The binder in this study, a nanobody, covered a patch of helices and adjoining loops on an archaeal VapC9 PIN-like domain-containing protein, where exposed hydrophobic side chains lay among polar and charged ones. All structures and changes in binding described here were computed, not measured.

Target sequence: MTLILPDTNILLWPFNGGPDIVEELSQLLPQSQIEIADCVLRELKLLTIPEAKAALSLFKTFPIHNLGEGSADDLLFNAANNGAVIVTNDAELIKRLKDAKFPVARPRGRYKLELIGWVGVQK

Starting nanobody: EVQLVESGGGVVQPGGSLRLSCAASGFTVDDYGMYWYRQAAGIERELIASIFRGDFTAYVKSVKGRFTISRDNSENTMYLQMNSLRAEDTGLYYCAKSSYPFGSGYFDYRNYKLYWGQGTLVTVSS

Predicted starting complex, target first:
Amino acid sequence: MTLILPDTNILLWPFNGGPDIVEELSQLLPQSQIEIADCVLRELKLLTIPEAKAALSLFKTFPIHNLGEGSADDLLFNAANNGAVIVTNDAELIKRLKDAKFPVARPRGRYKLELIGWVGVQK
Amino acid sequence: EVQLVESGGGVVQPGGSLRLSCAASGFTVDDYGMYWYRQAAGIERELIASIFRGDFTAYVKSVKGRFTISRDNSENTMYLQMNSLRAEDTGLYYCAKSSYPFGSGYFDYRNYKLYWGQGTLVTVSS
Repeated sequence: MTLILPDTNILLWPFNGGPDIVEELSQLLPQSQIEIADCVLRELKLLTIPEAKAALSLFKTFPIHNLGEGSADDLLFNAANNGAVIVTNDAELIKRLKDAKFPVARPRGRYKLELIGWVGVQK
Repeated sequence: EVQLVESGGGVVQPGGSLRLSCAASGFTVDDYGMYWYRQAAGIERELIASIFRGDFTAYVKSVKGRFTISRDNSENTMYLQMNSLRAEDTGLYYCAKSSYPFGSGYFDYRNYKLYWGQGTLVTVSS
């Protein structure tokens, strides 16, 4: 079971006309589980935009993954080092993940996600 | 030019109803997230209702069940139906529009903006 951790903007994307990210991620990464990083949840709670309030309501029932304190980008990067697949469109974070040979899922066009790199899973 | 013009405010007794309109020009209301905010004297503007893609709606607790947000693309207008009005509903009501059209791809909340109307005054008093 592959752990998937979306960043804050990915959780907001469906409310600004993006896709159903849960459906897209299940197709992209079969046998995976989406969890909400605690640092991402904190970012959502601080945003005053309507999309953040809607995202909190929708994703509040998802499992929370505790990464602790620190910058969200660093915490997510460290989670990738421990085997999580990060979902982000932040170019700097994507570059860090790719340089470290970690897989990353990112938006492709307006309605899809694509996986960059490879998820090695032993069955 | 993006323009949002609210109307329908007025004086109403507690328990009464009002329907606010937000006439839009320069964009299509179905293509953006659209919102109602209100501002009572001495406090910050408060988001009260949202309408997203596919007419998915959200409300704050204080208005849920009493207020209904809707839109009509043929009139390019968003509405707020306000029922069971209370004295604490008194304030200046603004419509707002997201800066990001639906389907624009990447959404970066750090560059997010709201475009605002001028407001319409609602007074609920006995």

Numbering runs sequentially along each chain, without an antibody scheme. At the start, the binder's Tyr35 (CDR1), Leu47 (framework) and Phe52 (CDR2) gathered around target Pro50, while CDR3 reached target Asn9, Leu12, Asn16 and their neighbours. Each candidate was made from the current lead and compared with it.

The first candidate carried Phe52Asp/Tyr106Asn/Asp108Ser/Tyr112Lys, and computed binding went down sharply. The binder lost aromatic rings that had rested on the target: Phe52 on Phe15, Pro50, Glu51 and Ala54, Tyr106 on Asn9 and Asn89, and Tyr112 on Ile49 and Glu51. The candidate could not be placed reliably, and no single edit could be blamed.

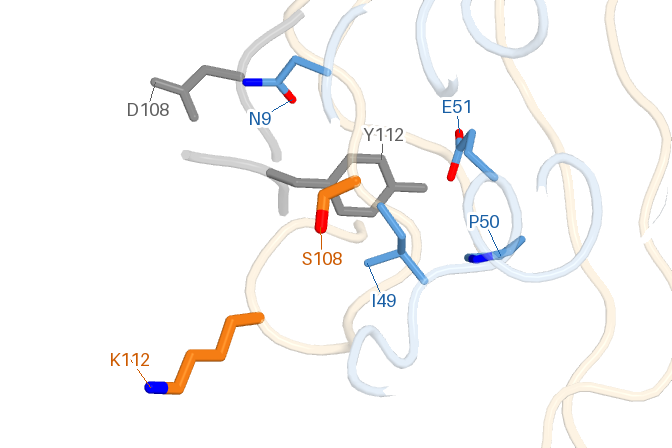
Tyr112Lys and Asp108Ser laid onto the earlier pose near target Asn9, Ile49, Pro50 and Glu51, with old side chains gray, new ones orange and target residues blue. Each close-up shows one of several predicted models, with close polar atoms joined by dashes; some don't hold up in repeat predictions, and the text doesn't count them.

Ser50Phe, in CDR2, also sent computed binding far down. The serine had only grazed target Pro50, and there may have been no room for a ring, although no trustworthy pose emerged to confirm this.

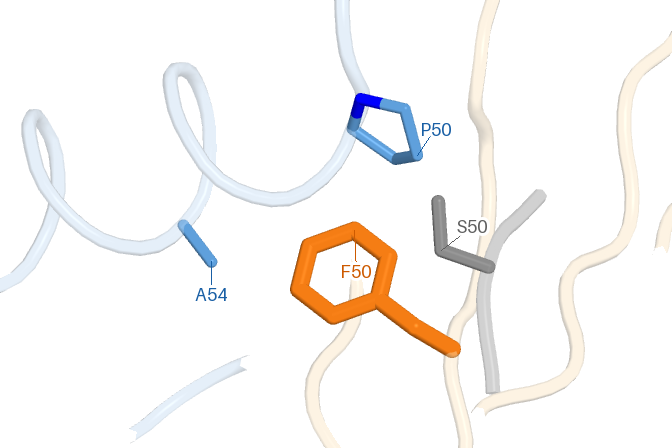
Ser50Phe beside target Pro50 and Ala54.

With Tyr35Arg, computed binding fell steeply. The tyrosine had leaned on target Pro50 and hydrogen-bonded to Glu51. Arginine can pair with glutamate in principle, but this candidate had no dependable pose, perhaps because a flexible, charged chain could not replace the ring.

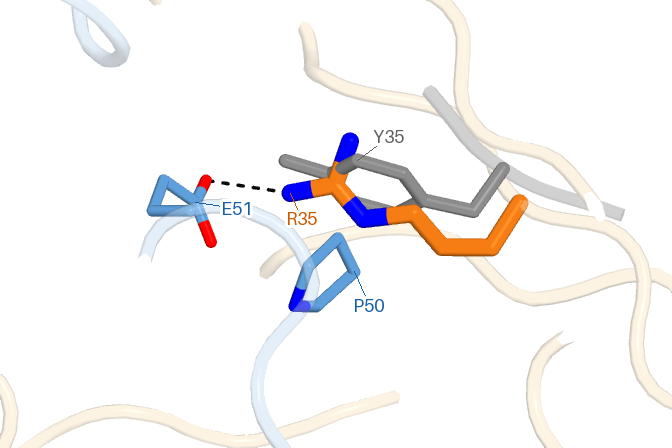
Tyr35Arg beside target Pro50 and Glu51.

Tyr106Pro, in CDR3, drove computed binding far up, and this candidate became the current lead. Tyrosine had touched target Asn9 and Asn89, hydrogen-bonding to the former; proline nestled against Trp13, Asn89 and Pro107. Binder Gly103 also gained a backbone-to-backbone hydrogen bond with target Asn16, and binder Phe107 reached target Glu51. Proline restricts the backbone, so it may have shaped the loop while offering a compact hydrophobic surface.

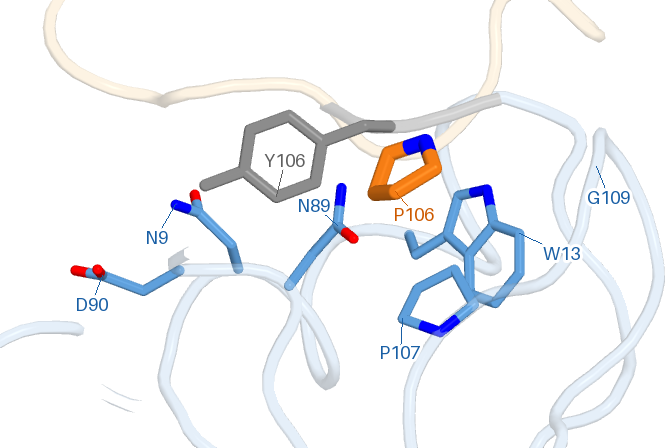
Tyr106Pro among target Asn9, Trp13, Asn89 and Pro107.

Next came Phe107His, and computed binding went down. This CDR3 phenylalanine had lain against target Leu12, Asn16, Ile49 and Glu51, whereas histidine only brushed Asn9 and Asn16. Binder Gly103 lost its hydrogen bonds to the target, though binder Tyr112 gained one to Asn16. The smaller, more polar ring probably suited the leucine and isoleucine poorly.

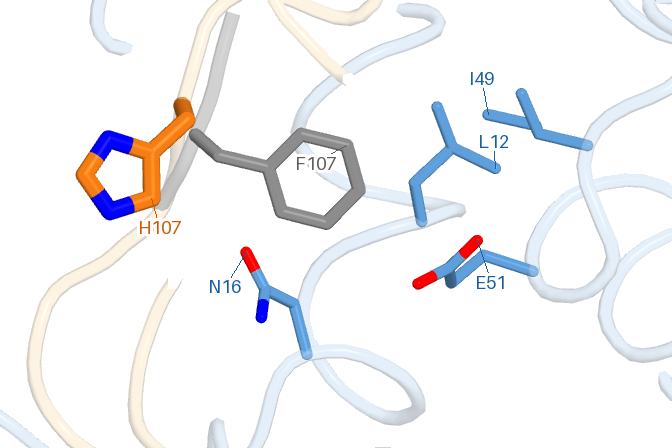
Phe107His among target Leu12, Asn16, Ile49 and Glu51.

Tyr100Asn raised computed binding and was carried forward. In CDR3, the tyrosine had scarcely met target Asn16, but asparagine settled against it. The shorter side chain may have fitted more easily beside this polar residue.

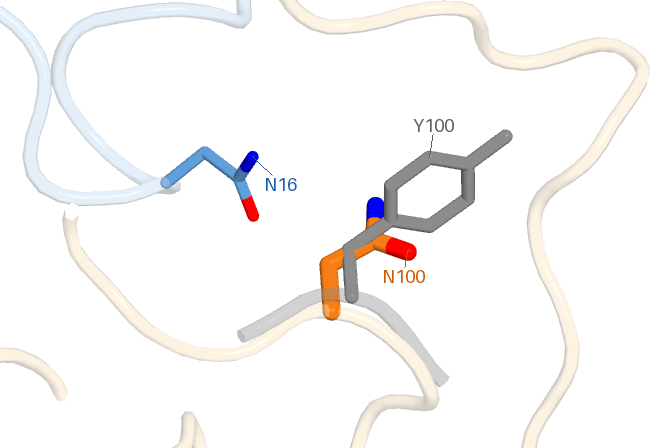
Tyr100Asn beside target Asn16.

After Phe102Tyr, computed binding went down a long way. Either ring contacted target Asn16 and Gly17, but the backbones of binder Gly103 and Gly105 lost their hydrogen bonds to Asn16. The added hydroxyl apparently disturbed the neighbouring stretch of CDR3, a cost invisible in the edited residue's own contacts.

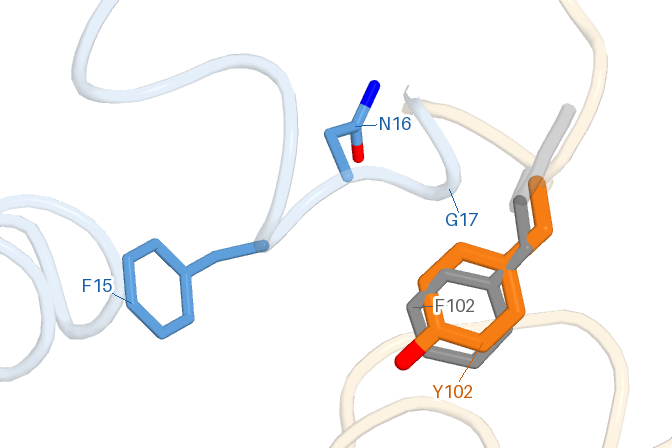
Phe102Tyr near target Phe15, Asn16 and Gly17.

Pro106Met lowered computed binding greatly. Where proline had met target Trp13, Asn89 and Pro107, methionine merely skimmed Asn89. Binder Gly105 and Phe107 also lost their hold on target Trp13, consistent with proline having organised the surrounding loop.

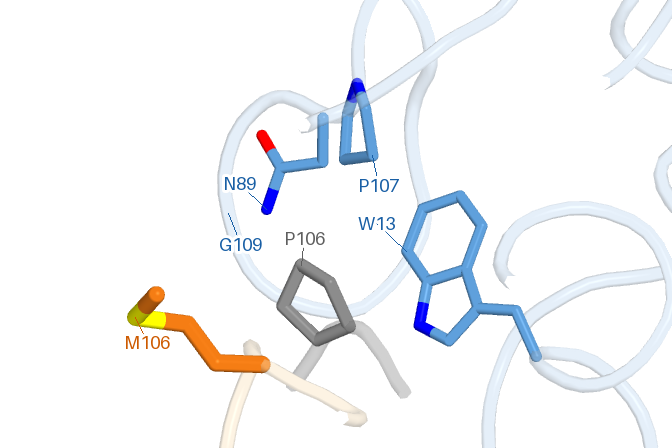
Pro106Met among target Trp13, Asn89 and Pro107.

With Tyr109Arg, further along CDR3, computed binding went down. Arginine kept the tyrosine's contacts with target Thr8, Leu12 and Leu47, traded packing on Asn9 for another hydrogen bond to it, and added a salt bridge to Glu43. However, binder Asn100 and Gly105 lost contacts with target Asn16. Those losses, or the cost of stripping water from charged groups, may have outweighed the new pairing.

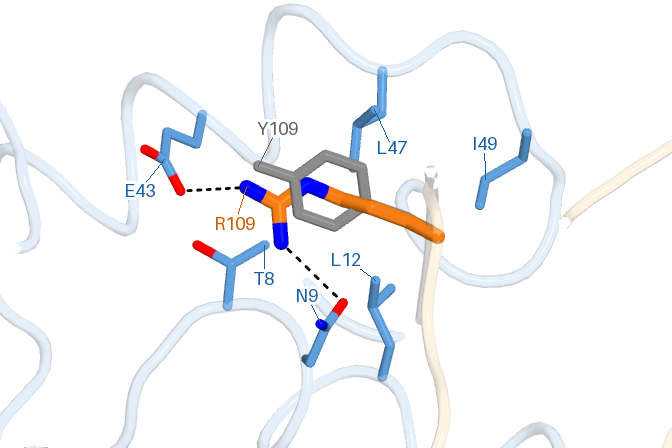
Tyr109Arg among target Thr8, Asn9, Leu12, Glu43 and Leu47.

The CDR2 edit Arg53Tyr took computed binding up and joined the current lead. Arginine had hydrogen-bonded to the backbone of target Gly17. Tyrosine lay against that glycine and formed a backbone-to-backbone hydrogen bond with target Phe15, on which binder Phe56 now rested. Binder Pro101 gained a hydrogen bond to target Asn16, while binder Asn100, Phe102 and Gly105 gave up contacts nearby. Glycine leaves its backbone exposed, which plausibly suited a flat ring.

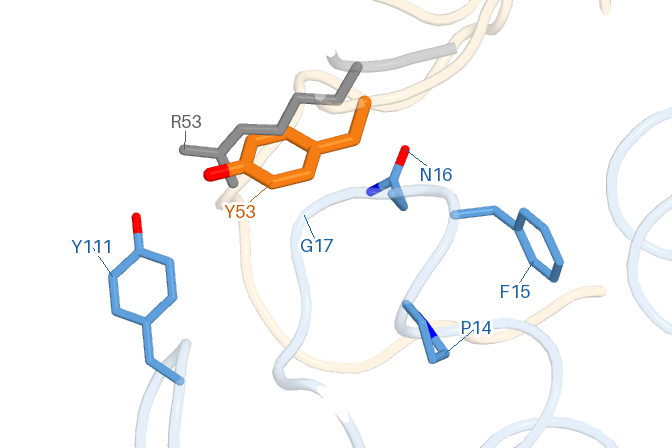
Arg53Tyr near target Pro14, Phe15, Asn16 and Gly17.

Another candidate combined Tyr35Phe/Ser98Asn/Ser99Ala/Asp108Asn; computed binding went up, and all four edits were kept. Binder Phe35 stayed on target Pro50 but lacked the hydroxyl that had bonded to Glu51. In CDR3, Asn98 now hydrogen-bonded to that glutamate, which serine had hardly reached, and the Asn100 backbone bonded to target Asn16. As before, binder position 99 made no lasting contact and position 108 only grazed target Asn9. The exchange of partners at Glu51 may have helped, but no edit was tested alone.

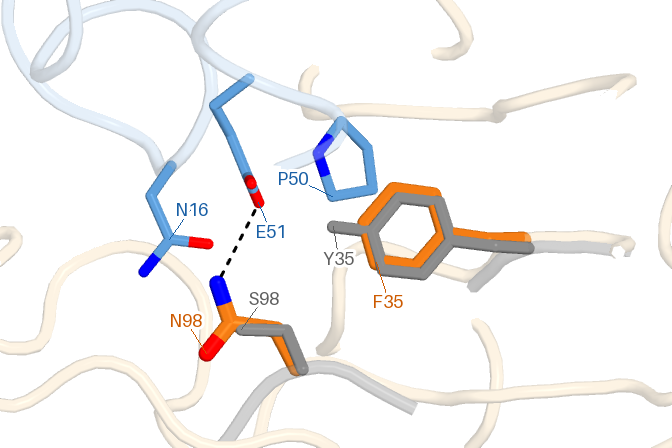
Tyr35Phe and Ser98Asn near target Asn16, Pro50 and Glu51.

Asn100Tyr restored the starting residue, and computed binding dropped. The backbone hydrogen bond to target Asn16 disappeared, leaving only a glancing contact. Asparagine was thus preferred to tyrosine in two different sequence backgrounds.

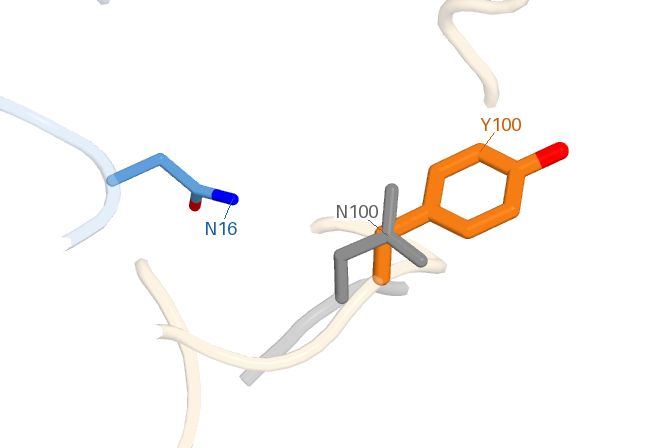
Asn100Tyr beside target Asn16.

With Gly33Leu/Phe102Met/Ser104Lys/Pro106Ser, computed binding plunged, and no reliable pose remained. Binder Gly33, in CDR1, and Ser104 had been at the fringe of target Asn16, binder Phe102 had pressed on it, and the proline had sat against target Trp13. Losing proline was a reasonable suspect given the earlier results there, but the effects could not be separated.

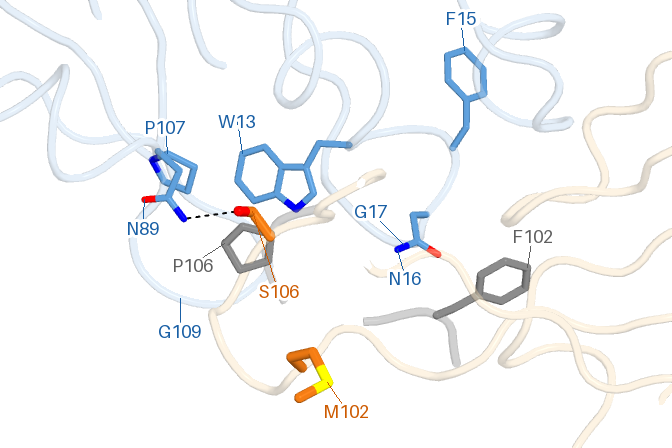
Pro106Ser and Phe102Met near target Trp13, Asn16, Gly17, Asn89 and Pro107.

Tyr53Phe left computed binding essentially unchanged, and the current lead kept tyrosine. Phenylalanine preserved both the contact with target Gly17 and the backbone hydrogen bond with Phe15, suggesting that the hydroxyl contributed little.

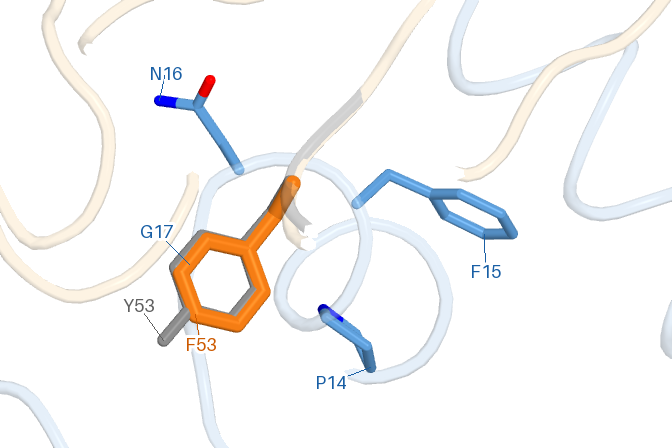
Tyr53Phe near target Pro14, Phe15, Asn16 and Gly17.

After Phe56Met, in CDR2, computed binding held about level, and the edit was not adopted. Methionine lay against target Phe15 as the ring had, so hydrophobic contact seemed sufficient here.

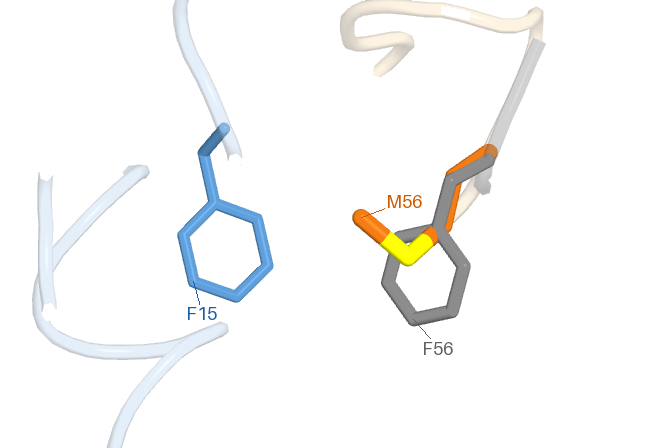
Phe56Met beside target Phe15.

Phe107Ile brought computed binding down sharply. The ring had spanned target Leu12, Trp13, Asn16, Ile49 and Glu51, whereas isoleucine hardly reached Asn9 and Asn16. Binder Tyr53, Asn100 and Pro101 also lost their backbone hydrogen bonds to the target. Together with the histidine result, this suggested that neither hydrophobicity nor a ring alone was enough: the site favored a broad, flat, nonpolar side chain.

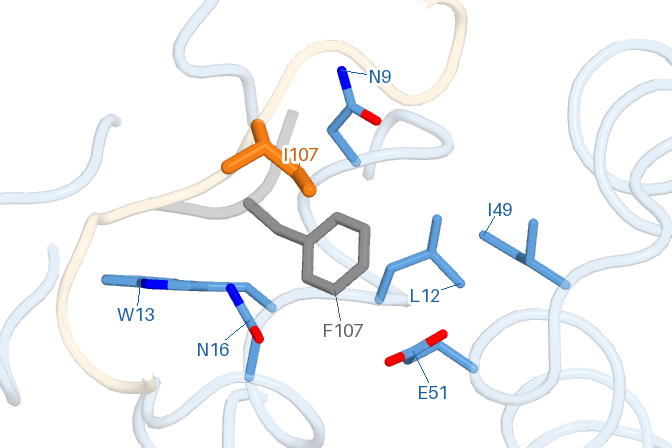
Phe107Ile among target Leu12, Trp13, Asn16, Ile49 and Glu51.

The best design overall carried Tyr35Phe/Arg53Tyr/Ser98Asn/Ser99Ala/Tyr100Asn/Tyr106Pro/Asp108Asn. Its computed binding stood far above that of the starting nanobody, and its interface was predicted with confidence.

Final nanobody: EVQLVESGGGVVQPGGSLRLSCAASGFTVDDYGMFWYRQAAGIERELIASIFYGDFTAYVKSVKGRFTISRDNSENTMYLQMNSLRAEDTGLYYCAKNANPFGSGPFNYRNYKLYWGQGTLVTVSS

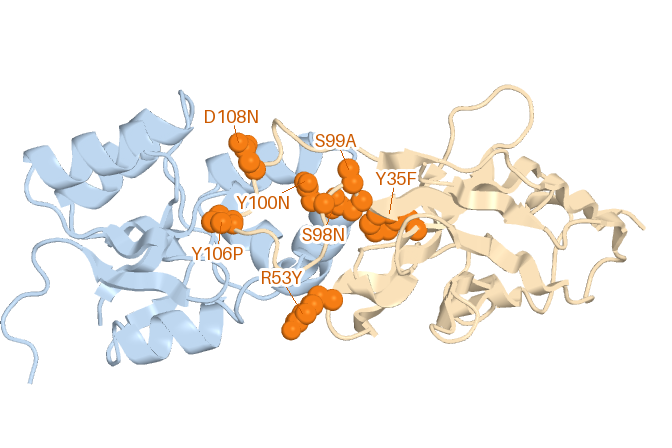
The whole final complex, with the target pale blue, the binder pale orange and side chains that differ from the start as orange spheres.

Against this target, the predictions favored a CDR3 with proline at 106 against target Trp13, phenylalanine at 107 across target Leu12 and Ile49, and tyrosine rather than arginine at 109. They also favored binder Asn100 and Phe102, within a stretch whose backbone hydrogen-bonded to target Asn16. In CDR2, an aromatic ring at 53 suited target Gly17, and either phenylalanine or methionine at 56 suited target Phe15. The best model kept binder rings at 35 and 52 on target Pro50, with binder Asn98 and Tyr112 as neutral hydrogen-bond partners for target Glu51, although positions 52, 98 and 112 were never edited alone. The changes to avoid, by these predictions, were a bulky ring at binder position 50, arginine at 35, an added hydroxyl at 102, and replacements for Pro106 or Phe107 that loosened the loop's fit around target Trp13 and Asn16.